Researcher: A loop phenylalanine marks this site on ThiS, a thiamine biosynthesis protein from unclassified Elusimicrobiota.

The target sequence is: MALLFFNDKPVEAPAGTTVKELLKLQGRNPELVVVTVDEKFVPRAEYKTLAPPEGACVKVRELQNGG

The starting minibinder, of 93 residues, is: SSPRERALEIRRLIAMVYKEGGEEDVRSIVNQIIRSRDINLLRAALGALYLVSREGGKPVFEKEFEQLLKRAEEMGVDVDEEFAEVDEEYRRQ

Computed backbone of the complex, before any changes:
Amino acid sequence: MALLFFNDKPVEAPAGTTVKELLKLQGRNPELVVVTVDEKFVPRAEYKTLAPPEGACVKVRELQNGG
Amino acid sequence: SSPRERALEIRRLIAMVYKEGGEEDVRSIVNQIIRSRDINLLRAALGALYLVSREGGKPVFEKEFEQLLKRAEEMGVDVDEEFAEVDEEYRRQ
Repeated sequence: MALLFFNDKPVEAPAGTTVKELLKLQGRNPELVVVTVDEKFVPRAEYKTLAPPEGACVKVRELQNGG
Repeated sequence: SSPRERALEIRRLIAMVYKEGGEEDVRSIVNQIIRSRDINLLRAALGALYLVSREGGKPVFEKEFEQLLKRAEEMGVDVDEEFAEVDEEYRRQ
């Protein structure tokens, strides 16, 4: 288990959990968000391969009004 | 916050993605917005692309921008109001 921060809240996820998997666990639609990891923008093409390291601050900003 | 404030926030977010080198992300987001029935997202996308074209001194995503305009007109969006707001913001820089 790795400790991460998702929008400033601590979360535990298996080591190697990718951004895409983290978004799914947190109920977020990857097509409707913008993600940074430790203040670095993460392109959507990297969501399925980028695993935030232990202690990383993952910020997810929603584009809102998905309905 | 008001619908106008939310549209401004989303506009700034899309513009940030573009400036951070996320051109393909912007294209994907804009194409999703073109297909949506969400007036606030249409306003945000139009404003964002207009803003970054003003900042860069050249048009960006011309095909998608034209499609946004068409969709916005079909939905009754006041595109001139949105561009005027961006122009005002640009002058303050």

What evidence do we have?

Modeller: Nothing here comes from an assay; structures and binding effects alike are computed. Each candidate makes substitutions in the working design, the best binder so far.

Researcher: Before I order I29E, does it hurt binding?

Modeller: Yes, predicted binding suffers. I29, on binder helix 2, rests against target L63, and the glutamate candidate has no reliable pose. A charge probably suits that nonpolar neighbour poorly.

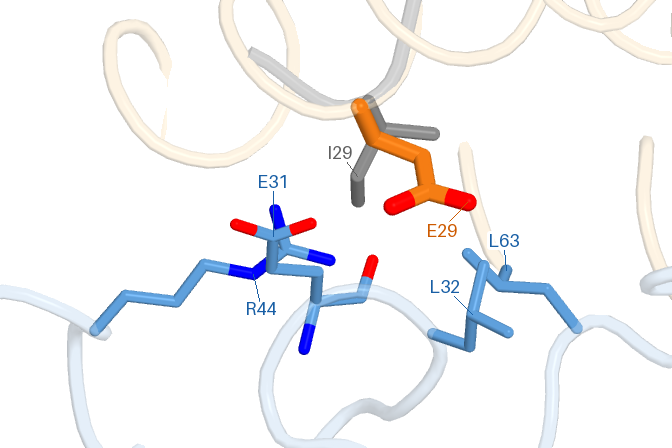
I29E overlaid on the earlier pose, with the old side chain gray, the new orange, and target E31, L32, R44 and L63 blue. In every panel, a dashed line is a polar contact in that particular model; some don't hold up in repeat predictions, and the text doesn't count them.

Researcher: Is D25W a tighter or looser binder than the working design?

Modeller: Much looser, by prediction. D25, on helix 2, contacts target F41, P43 and R44 and hydrogen-bonds to the R44 backbone. Tryptophan gives no dependable placement, plausibly because it is bulky and cannot accept that bond.

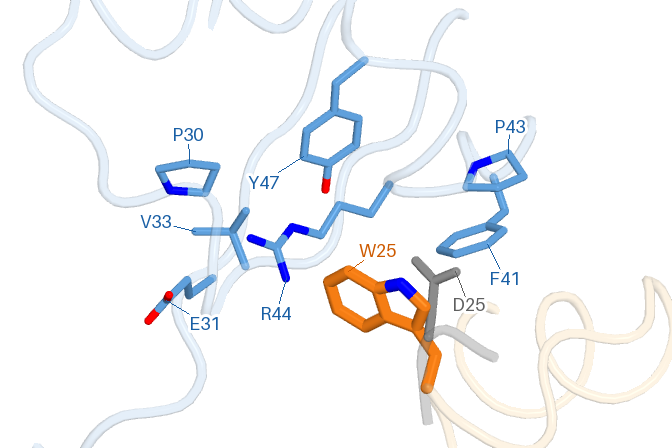
D25W beside target F41, P43, R44 and Y47.

Researcher: Would L13Q with D25Q leave binding unaffected?

Modeller: No, modelled binding drops sharply, and the pose is uncertain. L13, on helix 1, lies against target V34 and R61. Glutamine adds polarity there and may be too long to replace D25 at target R44. Either could be responsible.

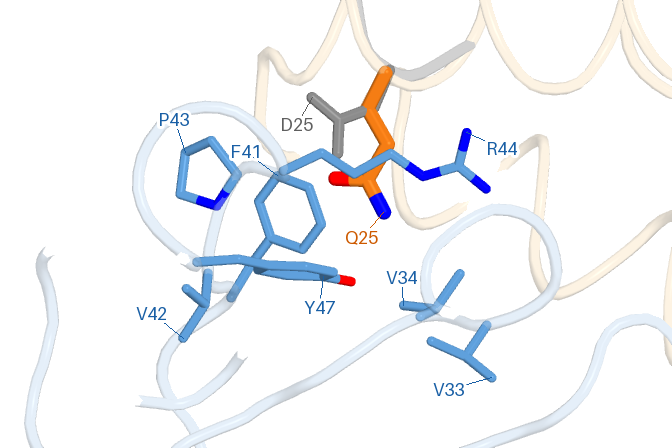
D25Q overlaid on the earlier pose near target F41, P43 and R44.

Researcher: After R6W, does binding go down?

Modeller: Yes, it is predicted to fall. R6, on helix 1, only grazes target N65, and the candidate has no trustworthy pose. So faint a contact doesn't explain the loss.

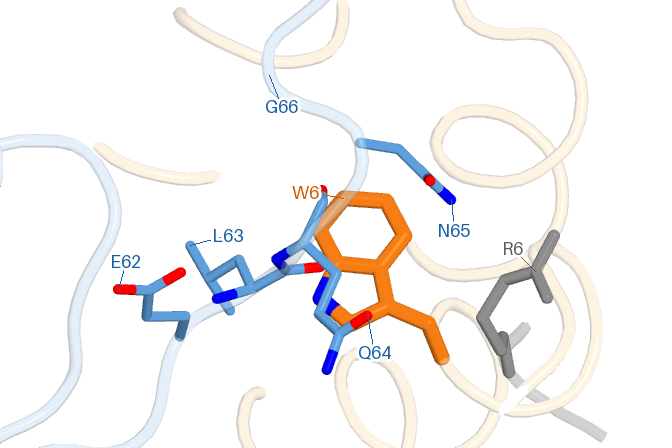
R6W overlaid on the earlier pose near target E62 through G66.

Researcher: True or false: G22Y with D38H binds less tightly.

Modeller: False; computed binding is roughly equal. These binder loop positions originally just brush target F41 and G67, respectively. Y22 now packs against target F41 and P43, while H38 meets target N65 and hydrogen-bonds to the G66 backbone. The binder shifts, gaining contacts with target R61, V34 and L63 but losing those from V17 to target V34, E20 to F41 and D25 to P43. The changes may cancel, and the starting design stays.

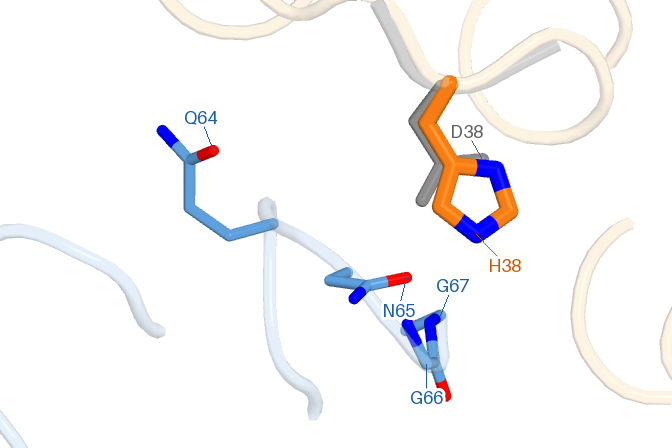
D38H near target Q64 through G67, with the old binder overlaid on the new pose.

Researcher: Characterise the outcome of E20K.

Modeller: Impaired binding is predicted. E20, on helix 1, leans on target F41, and lysine leaves the pose unresolved. Reversing the charge may do nothing for packing against that ring, though the contacts don't show why it is worse.

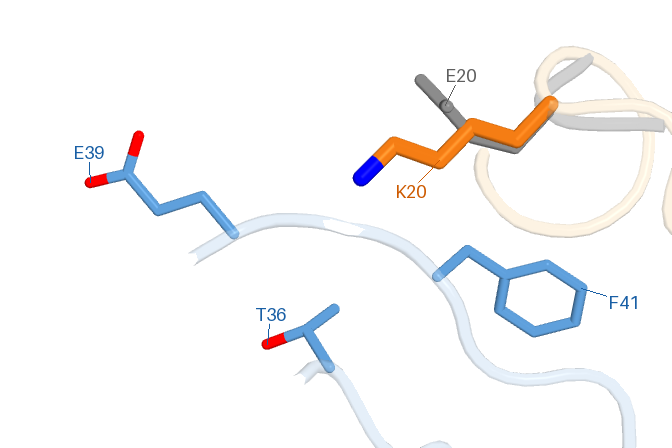
E20K overlaid on the earlier pose near target T36, E39 and F41.

Researcher: Does R6L with L41S hurt binding?

Modeller: Yes, in the model, and no clear pose emerges. Binder L41, on helix 3, lightly touches target L63 and Q64. Serine may remove useful nonpolar surface, but losing R6 could also account for it.

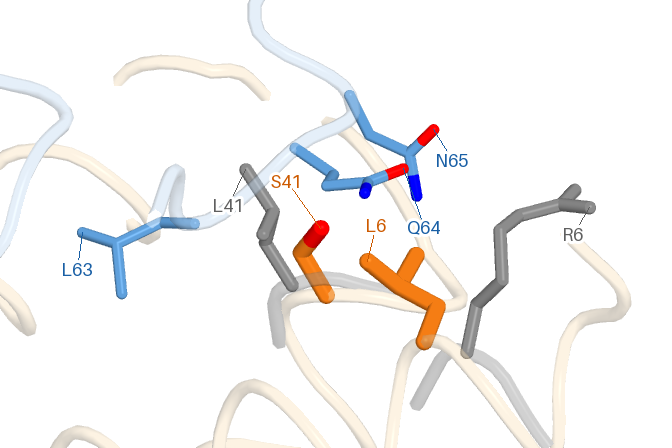
L41S and R6L overlaid on the earlier pose near target L63, Q64 and N65.

Researcher: Is V17L with G22V tighter or looser?

Modeller: Far looser, as computed, with no settled pose. V17, on helix 1, sits against target V34 and F41. Leucine might crowd them, or valine might strain the binder's loop at G22; the pair doesn't separate these effects.

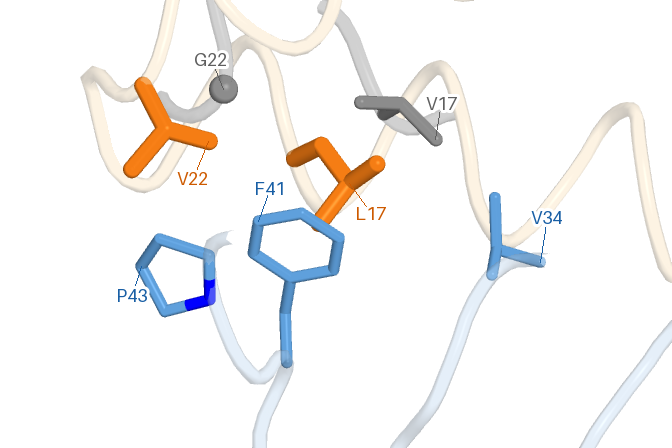
V17L and G22V beside target V34, F41 and P43.

Researcher: Is binding unaffected by R6M with L41I?

Modeller: No, it is expected to drop. Light contacts with target L63 through N65 give way to an uncertain pose. Methionine lacks arginine's charge, and isoleucine branches closer to the backbone than leucine; either might matter.

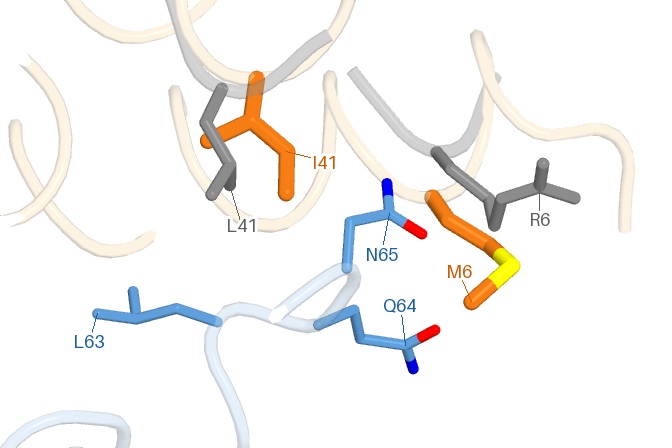
L41I and R6M overlaid on the earlier pose near target L63, Q64 and N65.

Researcher: Does binding fall after I14M with I29F?

Modeller: Yes, predicted binding falls, without a convincing pose. I14, on helix 1, has no consistent target contact, while I29 meets target L63. An aromatic ring may fit poorly there, though methionine could contribute.

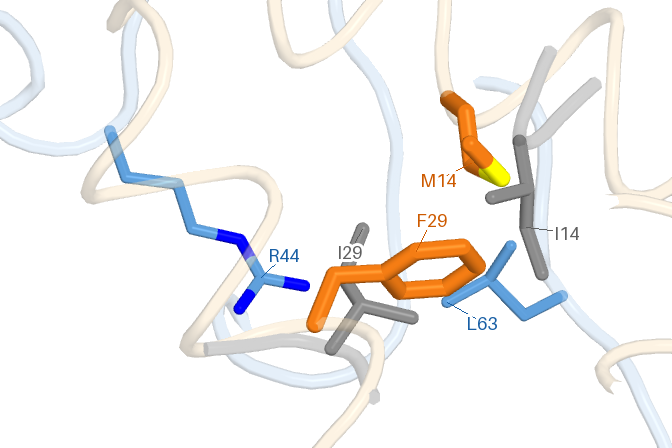
I29F and I14M overlaid on the earlier pose near target R44 and L63.

Researcher: True or false: D25P binds less tightly.

Modeller: True, far less tightly in the prediction, and its placement is unreliable. Proline can distort a helix and, like tryptophan, lacks the carboxylate that probably holds the target R44 backbone. The working design is still the original.

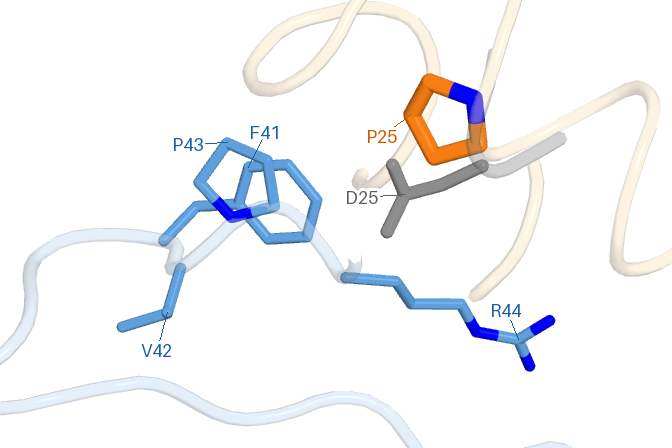
D25P overlaid on the earlier pose near target F41 through R44.

Researcher: Characterise the outcome of E20L with Q67L.

Modeller: Predicted binding is greatly improved, and both substitutions enter the working design. L20 keeps the contact with target F41, offering the ring a hydrocarbon in place of a charge. Position 67, on binder helix 4, has no persistent target contact before or after, so L20 is the likelier cause, though it isn't isolated.

Elsewhere, binder R6 gains a hydrogen bond to the target E62 backbone, I14 reaches target L63, and I29 reaches target L32. V17 loses target V34, D25 loses target F41, and S28 loses its hydrogen bond to target R44.

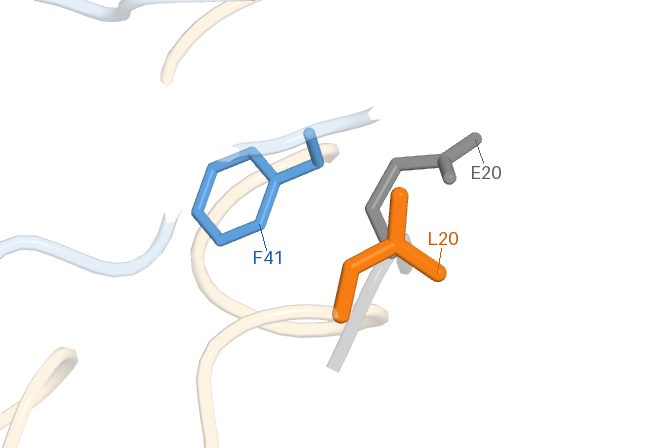
E20L beside target F41.

Researcher: Before I29A goes on the order sheet, does it hurt binding?

Modeller: Yes, modelled binding suffers badly. I29 now touches target L32, R44 and L63. Alanine yields no secure pose and is probably too short to fill that space.

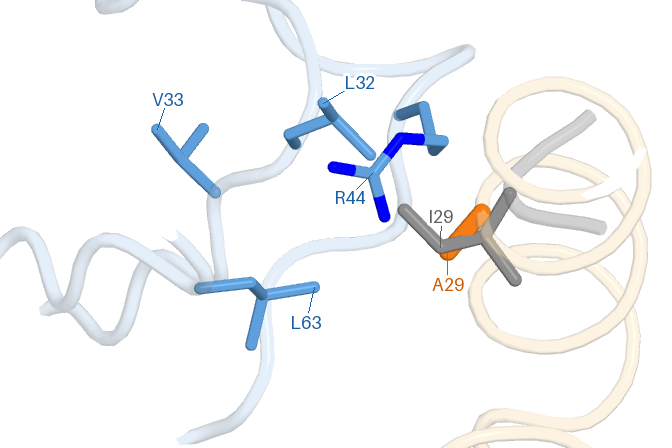
I29A overlaid on the earlier pose near target L32, V33, R44 and L63.

Researcher: Is R6L alone tighter or looser?

Modeller: It is predicted to be much looser, with the pose in doubt. Leucine's side chain cannot hydrogen-bond to the target E62 backbone. Arginine's long polar reach may be what every replacement here lacks.

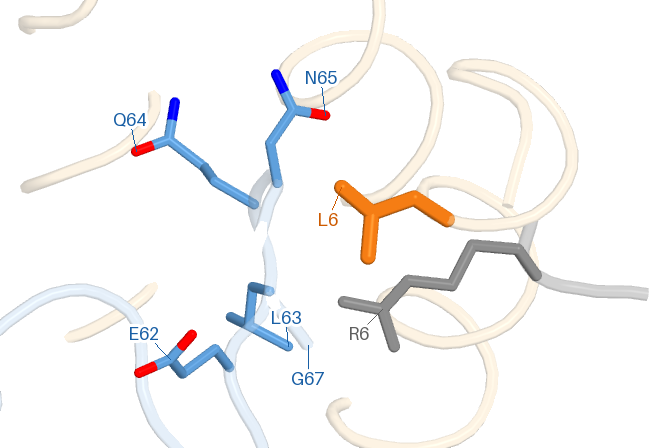
R6L overlaid on the earlier pose near target E62 through N65.

Researcher: Is it true that L13M leaves binding unaffected?

Modeller: No, a large loss is predicted, with no firm pose. L13 nestles against target V34, R61 and L63. Methionine is also nonpolar, so leucine's branched shape probably matters.

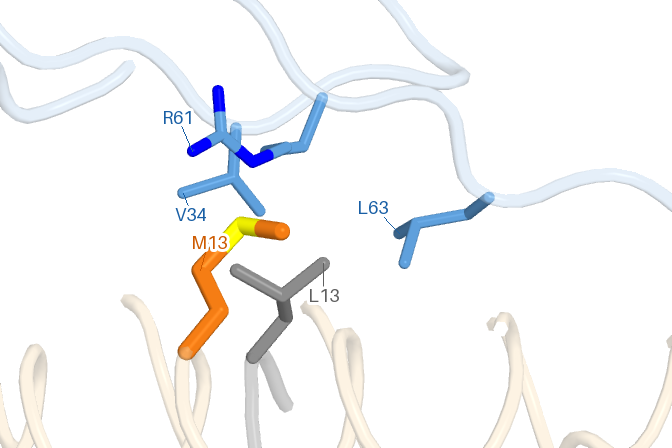
L13M beside target V34, R61 and L63.

Researcher: After E9Q, does binding go down?

Modeller: Yes, computed binding drops steeply. E9, on helix 1, forms a salt bridge with target R61. Glutamine keeps no stable contact, and the binder shifts. The two side chains are similar in size, which points to the charge.

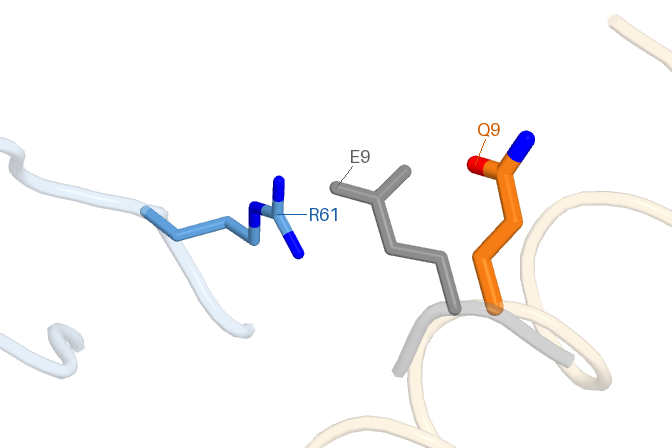
E9Q beside target R61.

Researcher: True or false: I29L binds less tightly than the working design.

Modeller: False; it is predicted to bind more tightly, and the substitution is kept. L29 retains target R44 and L63 but gives up L32, so the contacts alone don't explain the gain. Leucine may fit the space or the helix better.

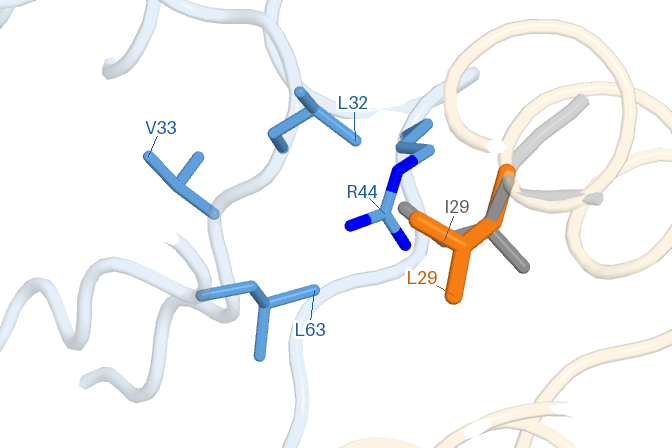
I29L beside target L32, V33, R44 and L63.

Researcher: Which design is best overall?

Modeller: The one carrying E20L, I29L and Q67L. Its predicted binding is far better than at the start, and its interface is modelled with confidence.

Its sequence is: SSPRERALEIRRLIAMVYKLGGEEDVRSLVNQIIRSRDINLLRAALGALYLVSREGGKPVFEKEFELLLKRAEEMGVDVDEEFAEVDEEYRRQ

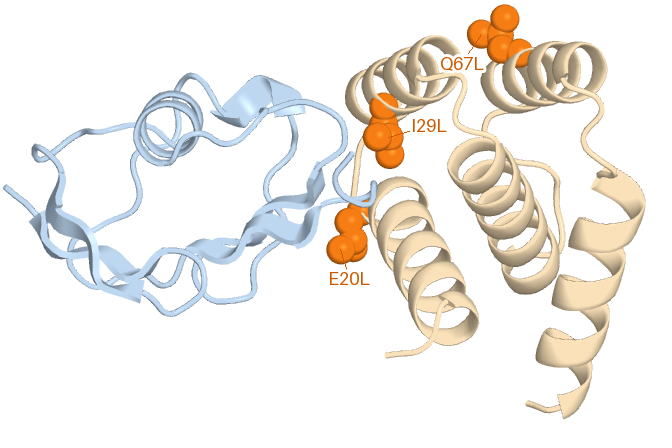
The final complex, with the target pale blue, the binder pale orange, and the E20L, I29L and Q67L side chains as orange spheres.

Researcher: What does this target want from a binder?

Modeller: The predictions favor nonpolar cover for target F41 and L63. Binder M16, V17 and L20 meet the first, while I10, L13, I14, L29 and L41 gather around the second. Leucine fares best of the residues tried at 13 and 29, and probably at 20.

They also favor polar anchors: arginine at 6 for the target E62 backbone and N65, and aspartate at 25 for both the backbone and charge of target R44. Glutamate at 9 looks worth keeping, although its salt bridge to target R61 is not among the final contacts.

Avoid shrinking or charging position 29, methionine at 13, lysine at 20, tryptophan or proline at 25, and removing the charge at 6 or 9. Phenylalanine at 29 and the substitutions tried at binder 17 and 41 are suspect too, but their predicted losses come only in pairs.